# Fitting a Helical Minibinder to a Cupin Strand Surface

The target is a cupin domain-containing protein from Deinococcus, or possibly one domain of it.

Target sequence: MKHTPSSELPARPAPEDRFTGPVWMQPLTSEVMRVTFTPGARTAWHTHPHGQTLLIVSGSGRAQKRGGPVVSFQAGDIVTVEAGEEHWHGAAPDSVMSHFALQAGQTVWLDKVTDEDYAS

Its binding site is a largely hydrophobic surface of β-strands, bordered by loops and charged side chains. A 65-residue minibinder lays two helices against it.

Starting binder sequence: SEQQEELMEEFDRAVDRFIRIQERRVRARGGSPASLEKLRKYKRFLNRLRRIVRRPFREEQEAQQ

Folding the sequences together gives this model.
């Protein structure tokens, strides 16, 4: 039996030192990629020198700015992060989540997000 | 490549879908002047992103000529 995924580019796993849980990436350009998070998976804390924009395509997710509350989002939402703003984002605990990410410049990766912070 | 073009088309469809979703939300809220202005800003933002995404791909193809 042959199965051909609907995805147009092969997904590749996200680096385990920068992400918690299984995450898949599909680069479109040097500044744009589609990213898919399994339930509970998330980025480390990080910044982008020119900010980051997430276009949420499917599922539900959550994000947090350093010092702020965890906020939830869903498909159809646009999440914006200002230049230099420390944050993380990922899938909700009970949902796969996929988004396009738009950013320029080198990502500055910080500590991983603990389960306690993820749940807060 | 053919795979990149297909992903770009998926991106374009996502942008169009996001605009339609925002239009529906504005209508459901009665179409206030403030909500209409937010919609206009979102449309401009999303269409600018579409042009930015296509510019790097287009320049790579032309540079290879």
């Amino acid at each position: 039996m042959k199965h051909t995924p609907s995805s147009e580019l092969p997904a590749r796993p996200a680096p385990e030192d920068r992400f918690t849980g299984p995450v898949w990436m599909q680069p479109l350009t040097s500044e744009v990629m589609r990213v898919t998070f399994t339930p509970g998976a998330r980025t480390a804390w990080h910044t982008h020198p020119h900010g980051q924009t997430l276009l949420i395509v499917s599922g539900s997710g959550r994000a947090q700015k350093r010092g702020g509350p965890v906020v939830s989002f869903q498909a159809g939402d646009i999440v914006t992060v200002e230049a230099g703003e420390e944050h993380w984002h990922g899938a909700a605990p009970d949902s796969v989540m996929s988004h396009f990410a738009l950013q320029a410049g080198q990502t500055v990766w910080l500590d991983k997000v603990t389960d306690e912070d993820y749940a807060s | 490549s053919e795979q990149q073009e297909e992903l770009m088309e998926e991106f374009d469809r996502a942008v169009d879908r996001f605009i339609r979703i925002q239009e529906r939300r504005v209508r459901a809220r009665g179409g206030s002047p403030a909500s209409l202005e937010k919609l206009r800003k979102y449309k401009r933002f999303l269409n600018r992103l579409r042009r930015i995404v296509r510019r790097p791909f287009r320049e790579e193809q032309e540079a290879q000529q």

On the binder's first helix, L7, F11 and A14 gather around target F100, while F18 lies against target L55, I56, V57, G76 and I78. Binder E10 and R25 form salt bridges with target R34 and D77, respectively. The second helix contributes F45, L49 and V53.

Every structure and binding effect described here is computed rather than measured. Each round makes substitutions in the current lead, the best design so far, and only improvements carry forward. Residues belong to the binder unless marked as the target's.

## Round 1: E10V

The predicted effect of E10V on affinity is detrimental. Valine cannot form glutamate's salt bridge with target R34, and its branched side chain suits a helix less well. Either could matter, but the variant has no reliable pose to inspect.

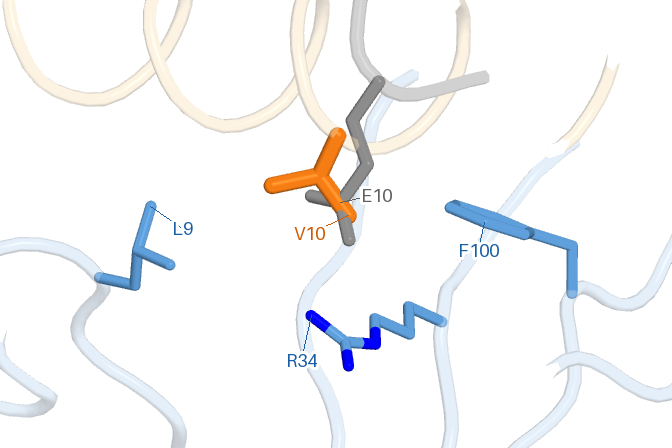
E10V near target L9, R34 and F100, with the old side chain gray, the new one orange and target residues blue. Dashes in these pictures mark polar contacts in a single prediction; the text follows the consensus of the predictions, so the two can differ.

## Round 2: L46A

Judged against the current lead, the L46A variant's modeled hold on the target is far firmer, and it becomes the lead. On the second helix, L46 only grazes target L55 and I78, and alanine makes no lasting contact. The binder shifts, moving F11 from target L28 to V32 and bringing Q4 onto target L28. Removing bulk plausibly lets the helices settle more favorably.

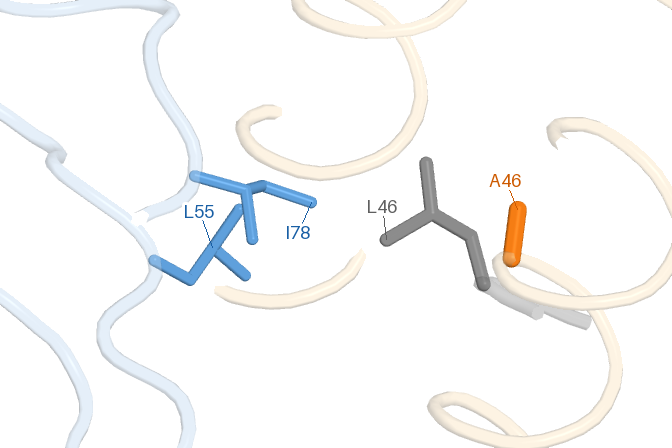
L46A beside target L55 and I78.

## Round 3: Q22N

When Q22N is modeled, the complex is stabilized, and the substitution is kept. Glutamine at this first-helix position has no regular partner, whereas asparagine, one methylene shorter, hydrogen-bonds to the backbone of target G76. The shorter reach appears to place the amide better. An accompanying shift sets A14 against target V57 and F100 and returns F11 to target L28, although E10 leaves target R34.

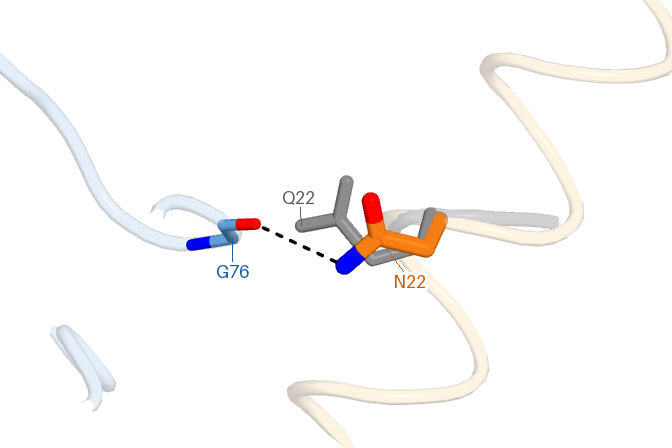
Q22N near target G76, with the old binder laid onto the new pose.

## Round 4: F45M

For the F45M variant, the predicted strength of binding shrinks. From the second helix, F45 covers target T53, L55, I78 and L102, of which methionine retains only I78. The binder also shifts, and A14 loses target V57 and F100. The slimmer side chain probably leaves hydrophobic surface uncovered.

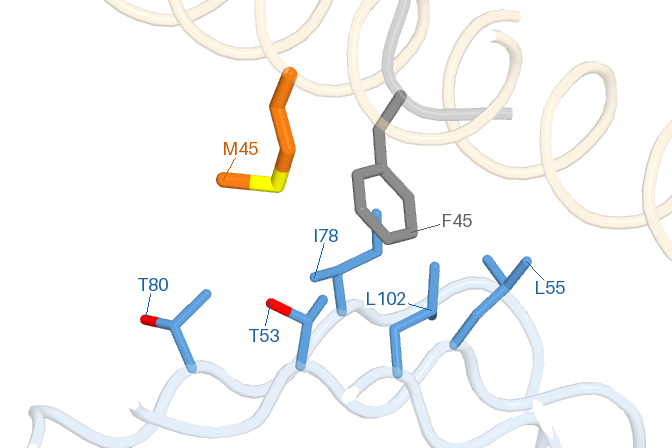
F45M among target T53, L55, I78, T80 and L102.

## Round 5: P33E

The binder bearing P33E is expected to engage the target about as tightly as the current lead does, so proline stays. Neither side chain has a steady target partner from this second-helix position, and L7's lost contact with target Q26 has no evident cost.

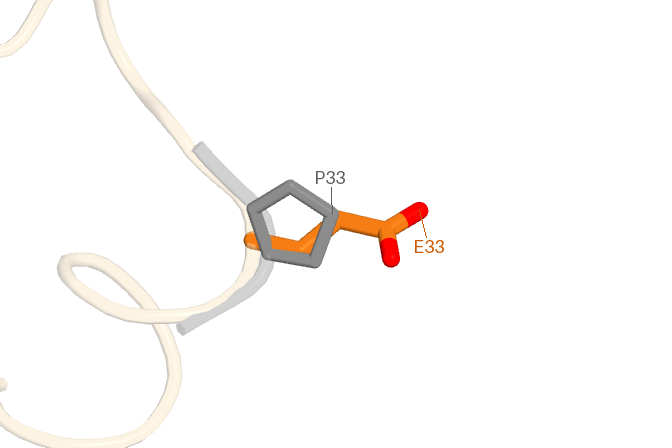
P33E, with no target residue close enough to be drawn.

## Round 6: F18M

If F18M goes ahead, the current lead is predicted to be the far better binder. Methionine touches target L55, G76 and I78, just as phenylalanine does. Nearby, however, I21 loses target A75, and R25 loses its hydrogen bonds to the backbone of target A75 and G76. The rigid ring may therefore help position its neighbors.

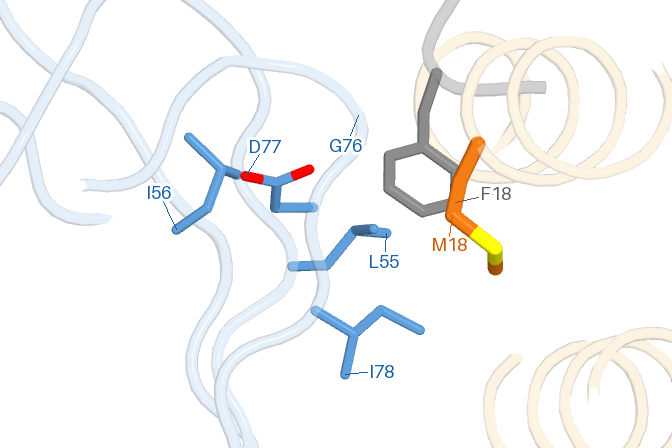
F18M among target L55, I56, G76, D77 and I78.

## Round 7: R17A

No appreciable effect on affinity is expected from R17A, and it is not adopted. On the first helix, R17 merely brushes target V57, so alanine seems to give up little by losing that contact.

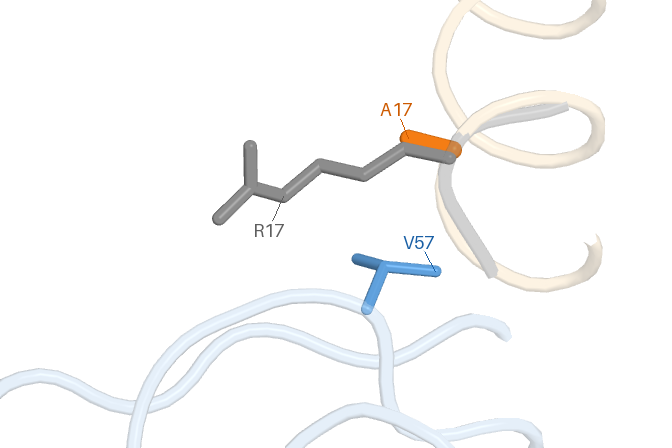
R17A beside target V57.

## Round 8: A14L/I21N/L49F

Compared with the current lead, the A14L/I21N/L49F variant has a far looser predicted hold. In the lead, A14 meets target V57 and F100, I21 meets target A75 and G76, and L49 meets target V32 and F100. The variant cannot be placed with confidence. Leucine might crowd position 14, or asparagine weaken nonpolar packing at 21, but no substitution can be blamed individually.

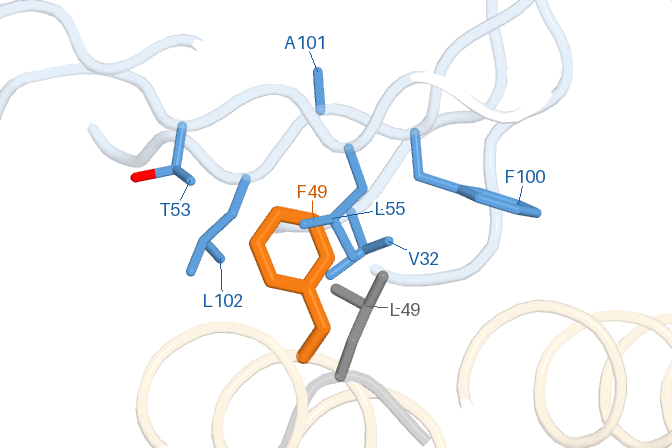
L49F among target V32, T53, L55, F100, A101 and L102.

## Round 9: E2A/F45M/L49F

Modeling E2A/F45M/L49F stabilizes the complex, and all three substitutions enter the lead. F49 keeps leucine's contacts with target V32 and F100 and extends to target T53, L55, A101 and L102. M45 holds target T53 and I78, while position 2 stays off the interface. R48 and I52 gain target L102 and V32, respectively.

Since F45M alone is unfavorable, the new ring at 49 plausibly takes over surface vacated at 45, although this round does not separate their contributions.

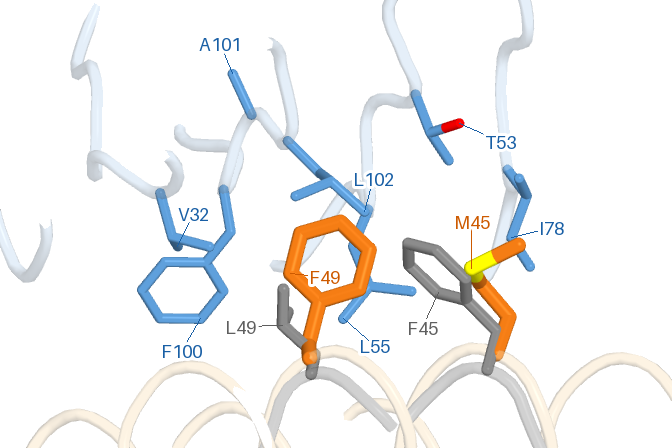
L49F and F45M among target V32, T53, L55, I78, F100, A101 and L102.

## Round 10: F11W/F18W/F49S

With F11W/F18W/F49S, computed binding strength falls sharply. Three interface phenylalanines change together, and no dependable pose emerges. Tryptophan may be too bulky where F11 meets target L28 and F100, or where F18 meets target G76 and I78. Small, polar serine is also unlikely to replace F49's broad packing.

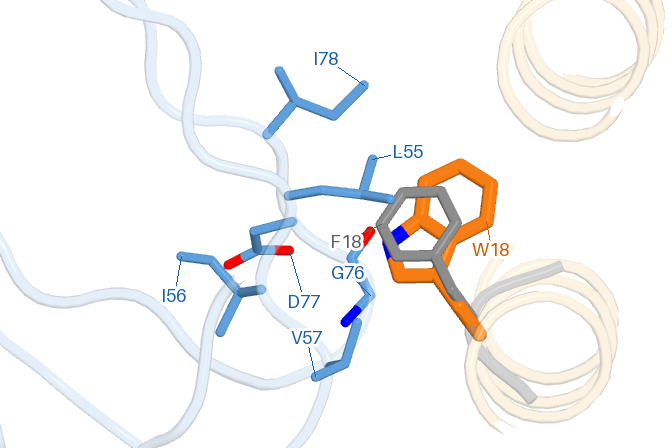
F18W near target L55, I56, V57, G76, D77 and I78, with the variant laid onto the earlier pose.

## Round 11: P56K

The binder bearing P56K is predicted to engage the target less tightly than the current lead does. Proline, late in the second helix, has no steady target contact, while lysine forms a salt bridge with target E31. The contacts do not explain the loss, though exposed salt bridges often contribute little in water.

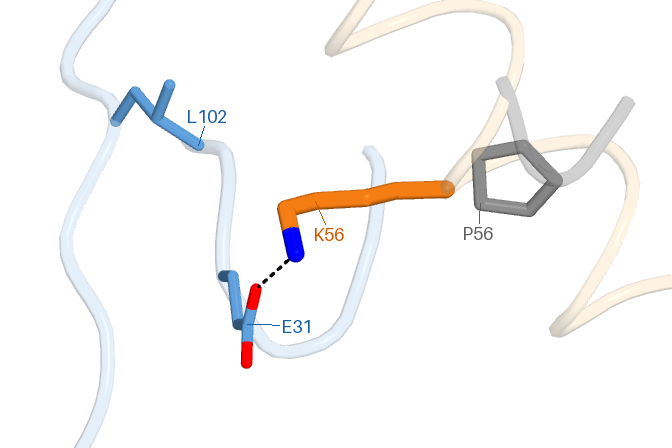
P56K near target E31 and L102, with the old binder laid onto the new pose.

## Round 12: V53L

If V53L is made, the current lead is expected to remain the better binder. Both side chains rest on target L28 and V32. With leucine, A46 and P56 gain target L55 and T29, respectively, but L7 loses target L28. The longer side chain may seat the second helix at the expense of the first.

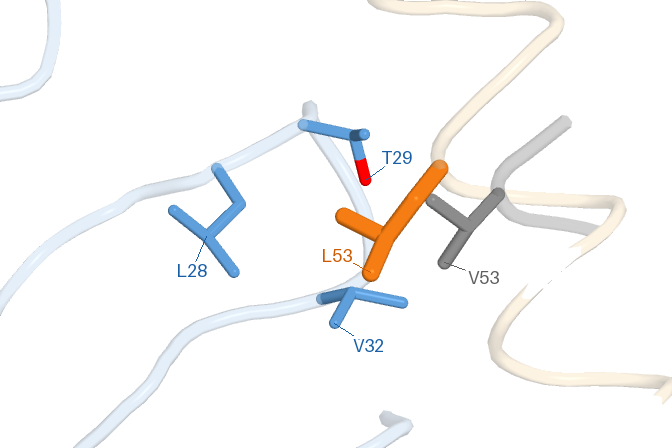
V53L beside target L28, T29 and V32.

## Round 13: Q4L

The computed effect of Q4L on affinity is strongly detrimental. Q4, early in the first helix, has no persistent target contact in the lead. Leucine only skims target S58, with the binder in a different pose. An exposed hydrophobic group may encourage another arrangement, but the local contacts do not explain so large a loss.

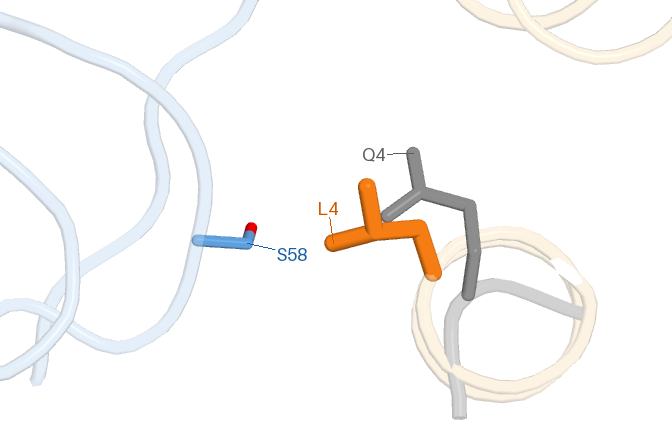
Q4L near target S58, with the old binder laid onto the new pose.

## Round 14: Q4L/E10D/P33E

Judged against the current lead, the Q4L/E10D/P33E variant's predicted hold is looser. The pose again differs, with L4 brushing target S58. Whereas E10 grazes target Q26 and R34, D10 makes a hydrogen bond to target S6 and a salt bridge with target R34. These may soften the cost of Q4L, but E10D is not tested alone.

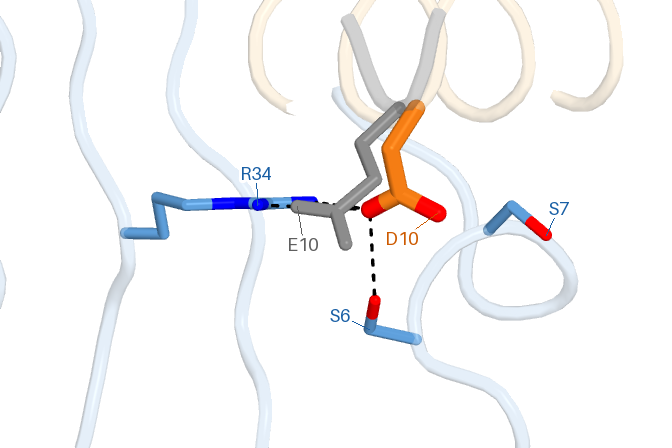
E10D near target S6, S7 and R34, with the old binder laid onto the new pose.

## Round 15: Q3F/L7F/F18Y

When Q3F/L7F/F18Y is modeled, the complex is greatly destabilized. Q3's hydrogen bond to the backbone of target E8 is lost, F3 and F7 both meet target V57, and Y18 lands on target P10, A11, R12, P13 and W24. These contacts belong to a different pose, in which position 18 has left its original patch. Any of the substitutions could drive the move.

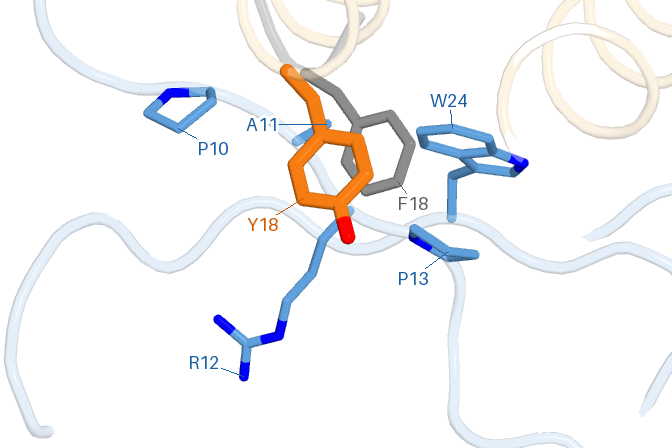
F18Y near target P10, A11, R12, P13 and W24, with the old binder laid onto the new pose.

## Round 16: S35A

For the S35A variant, predicted binding strength persists at about the same level, and serine stays. Neither residue engages the target from this part of the second helix, consistent with the neutral result.

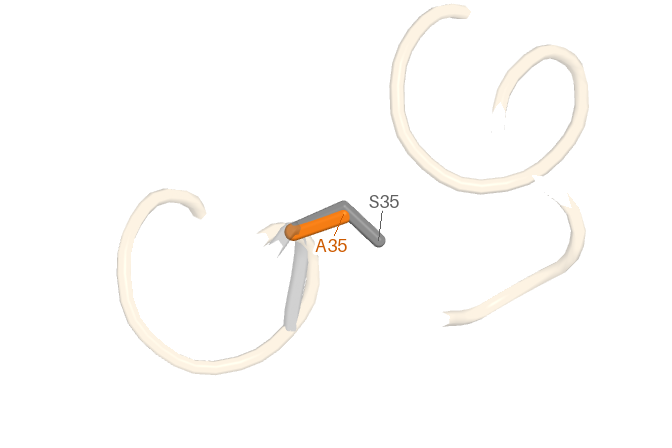
S35A, with no target residue near enough to be drawn.

## Round 17: F49L

The binder bearing F49L is computed to engage the target less tightly than the current lead does. Leucine keeps target T53 and L102 but gives up target V32, L55, F100 and A101. The binder shifts, and F11 and A14 lose packing too. This reversal isolates position 49 and supports the value of its ring, at least alongside M45.

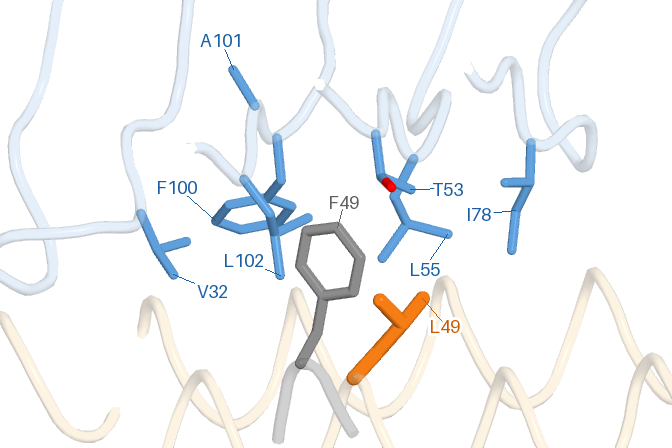
F49L among target V32, T53, L55, I78, F100, A101 and L102.

## Round 18: F11W/F18Y/I52W

Should F11W/F18Y/I52W go ahead, the current lead is predicted to bind far better than the variant. Each substitution enlarges an already packed side chain, including I52 against target V32 and L102. Crowding is a reasonable inference, but without a trustworthy pose it cannot be located.

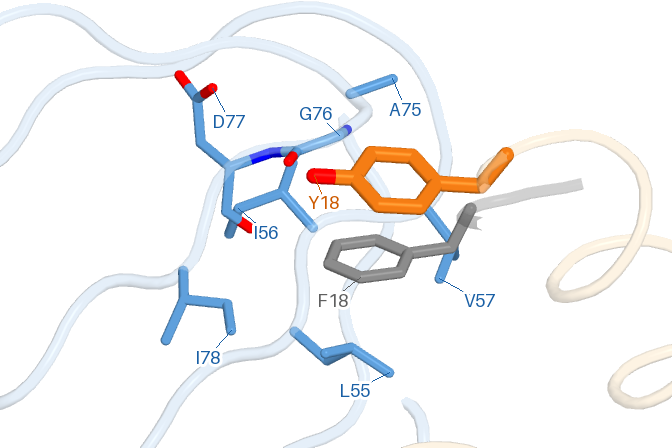
F18Y near target L55, I56, V57, A75, G76, D77 and I78, with the variant laid onto the earlier pose.

## Round 19: F18R

The expected effect of F18R on affinity is severely detrimental. Arginine hydrogen-bonds to the backbone of target V57 and touches target A75 and G76, but abandons target L55, D77 and I78. I21 also loses target A75 and G76. The new polar contacts, including a restored salt bridge from E10 to target R34, apparently cannot repay the lost packing.

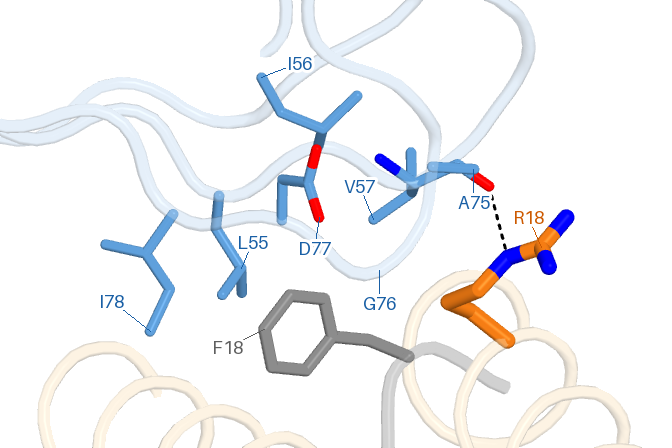
F18R among target L55, I56, V57, A75, G76, D77 and I78.

## The final design: E2A/Q22N/F45M/L46A/L49F

The best design is the lead established in round 9, which is predicted to bind far better than the starting design and has a confidently modeled interface.

Final binder sequence: SAQQEELMEEFDRAVDRFIRINERRVRARGGSPASLEKLRKYKRMANRFRRIVRRPFREEQEAQQ

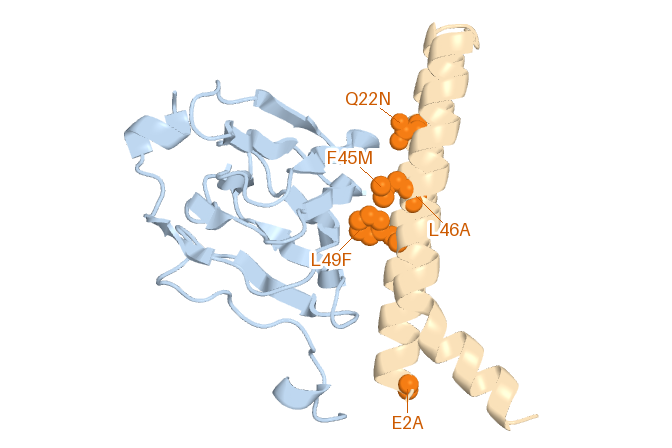
The final complex, with the target pale blue, the binder pale orange and side chains that differ from the start as orange spheres.

## What this target wants from a binder

The predictions favor hydrophobic packing built around a phenylalanine on each helix. F18 covers target L55, G76, D77 and I78, and neither methionine nor arginine replaces it. F49 spans the strands around target V32, T53 and F100, with M45 alongside. L7, F11, A14, I52 and V53 complete the nonpolar face over target L28, V32, V57, F100 and L102.

At the edge, the models favor asparagine at 22 for a hydrogen bond to the backbone of target G76. Beside it, I21 rests on target A75 and G76, and R25 bonds to their backbone and pairs with target D77.

Added bulk is often disfavored: alanine is preferred to leucine at 46, and valine to leucine at 53. Combinations that enlarge F11 or F18 fare poorly, though individual blame is uncertain. The predictions also discourage leucine at 4, valine at 10, lysine at 56, and leaving both 45 and 49 without a ring. Overall, they favor preserving the close fit of both helices over adding peripheral salt bridges.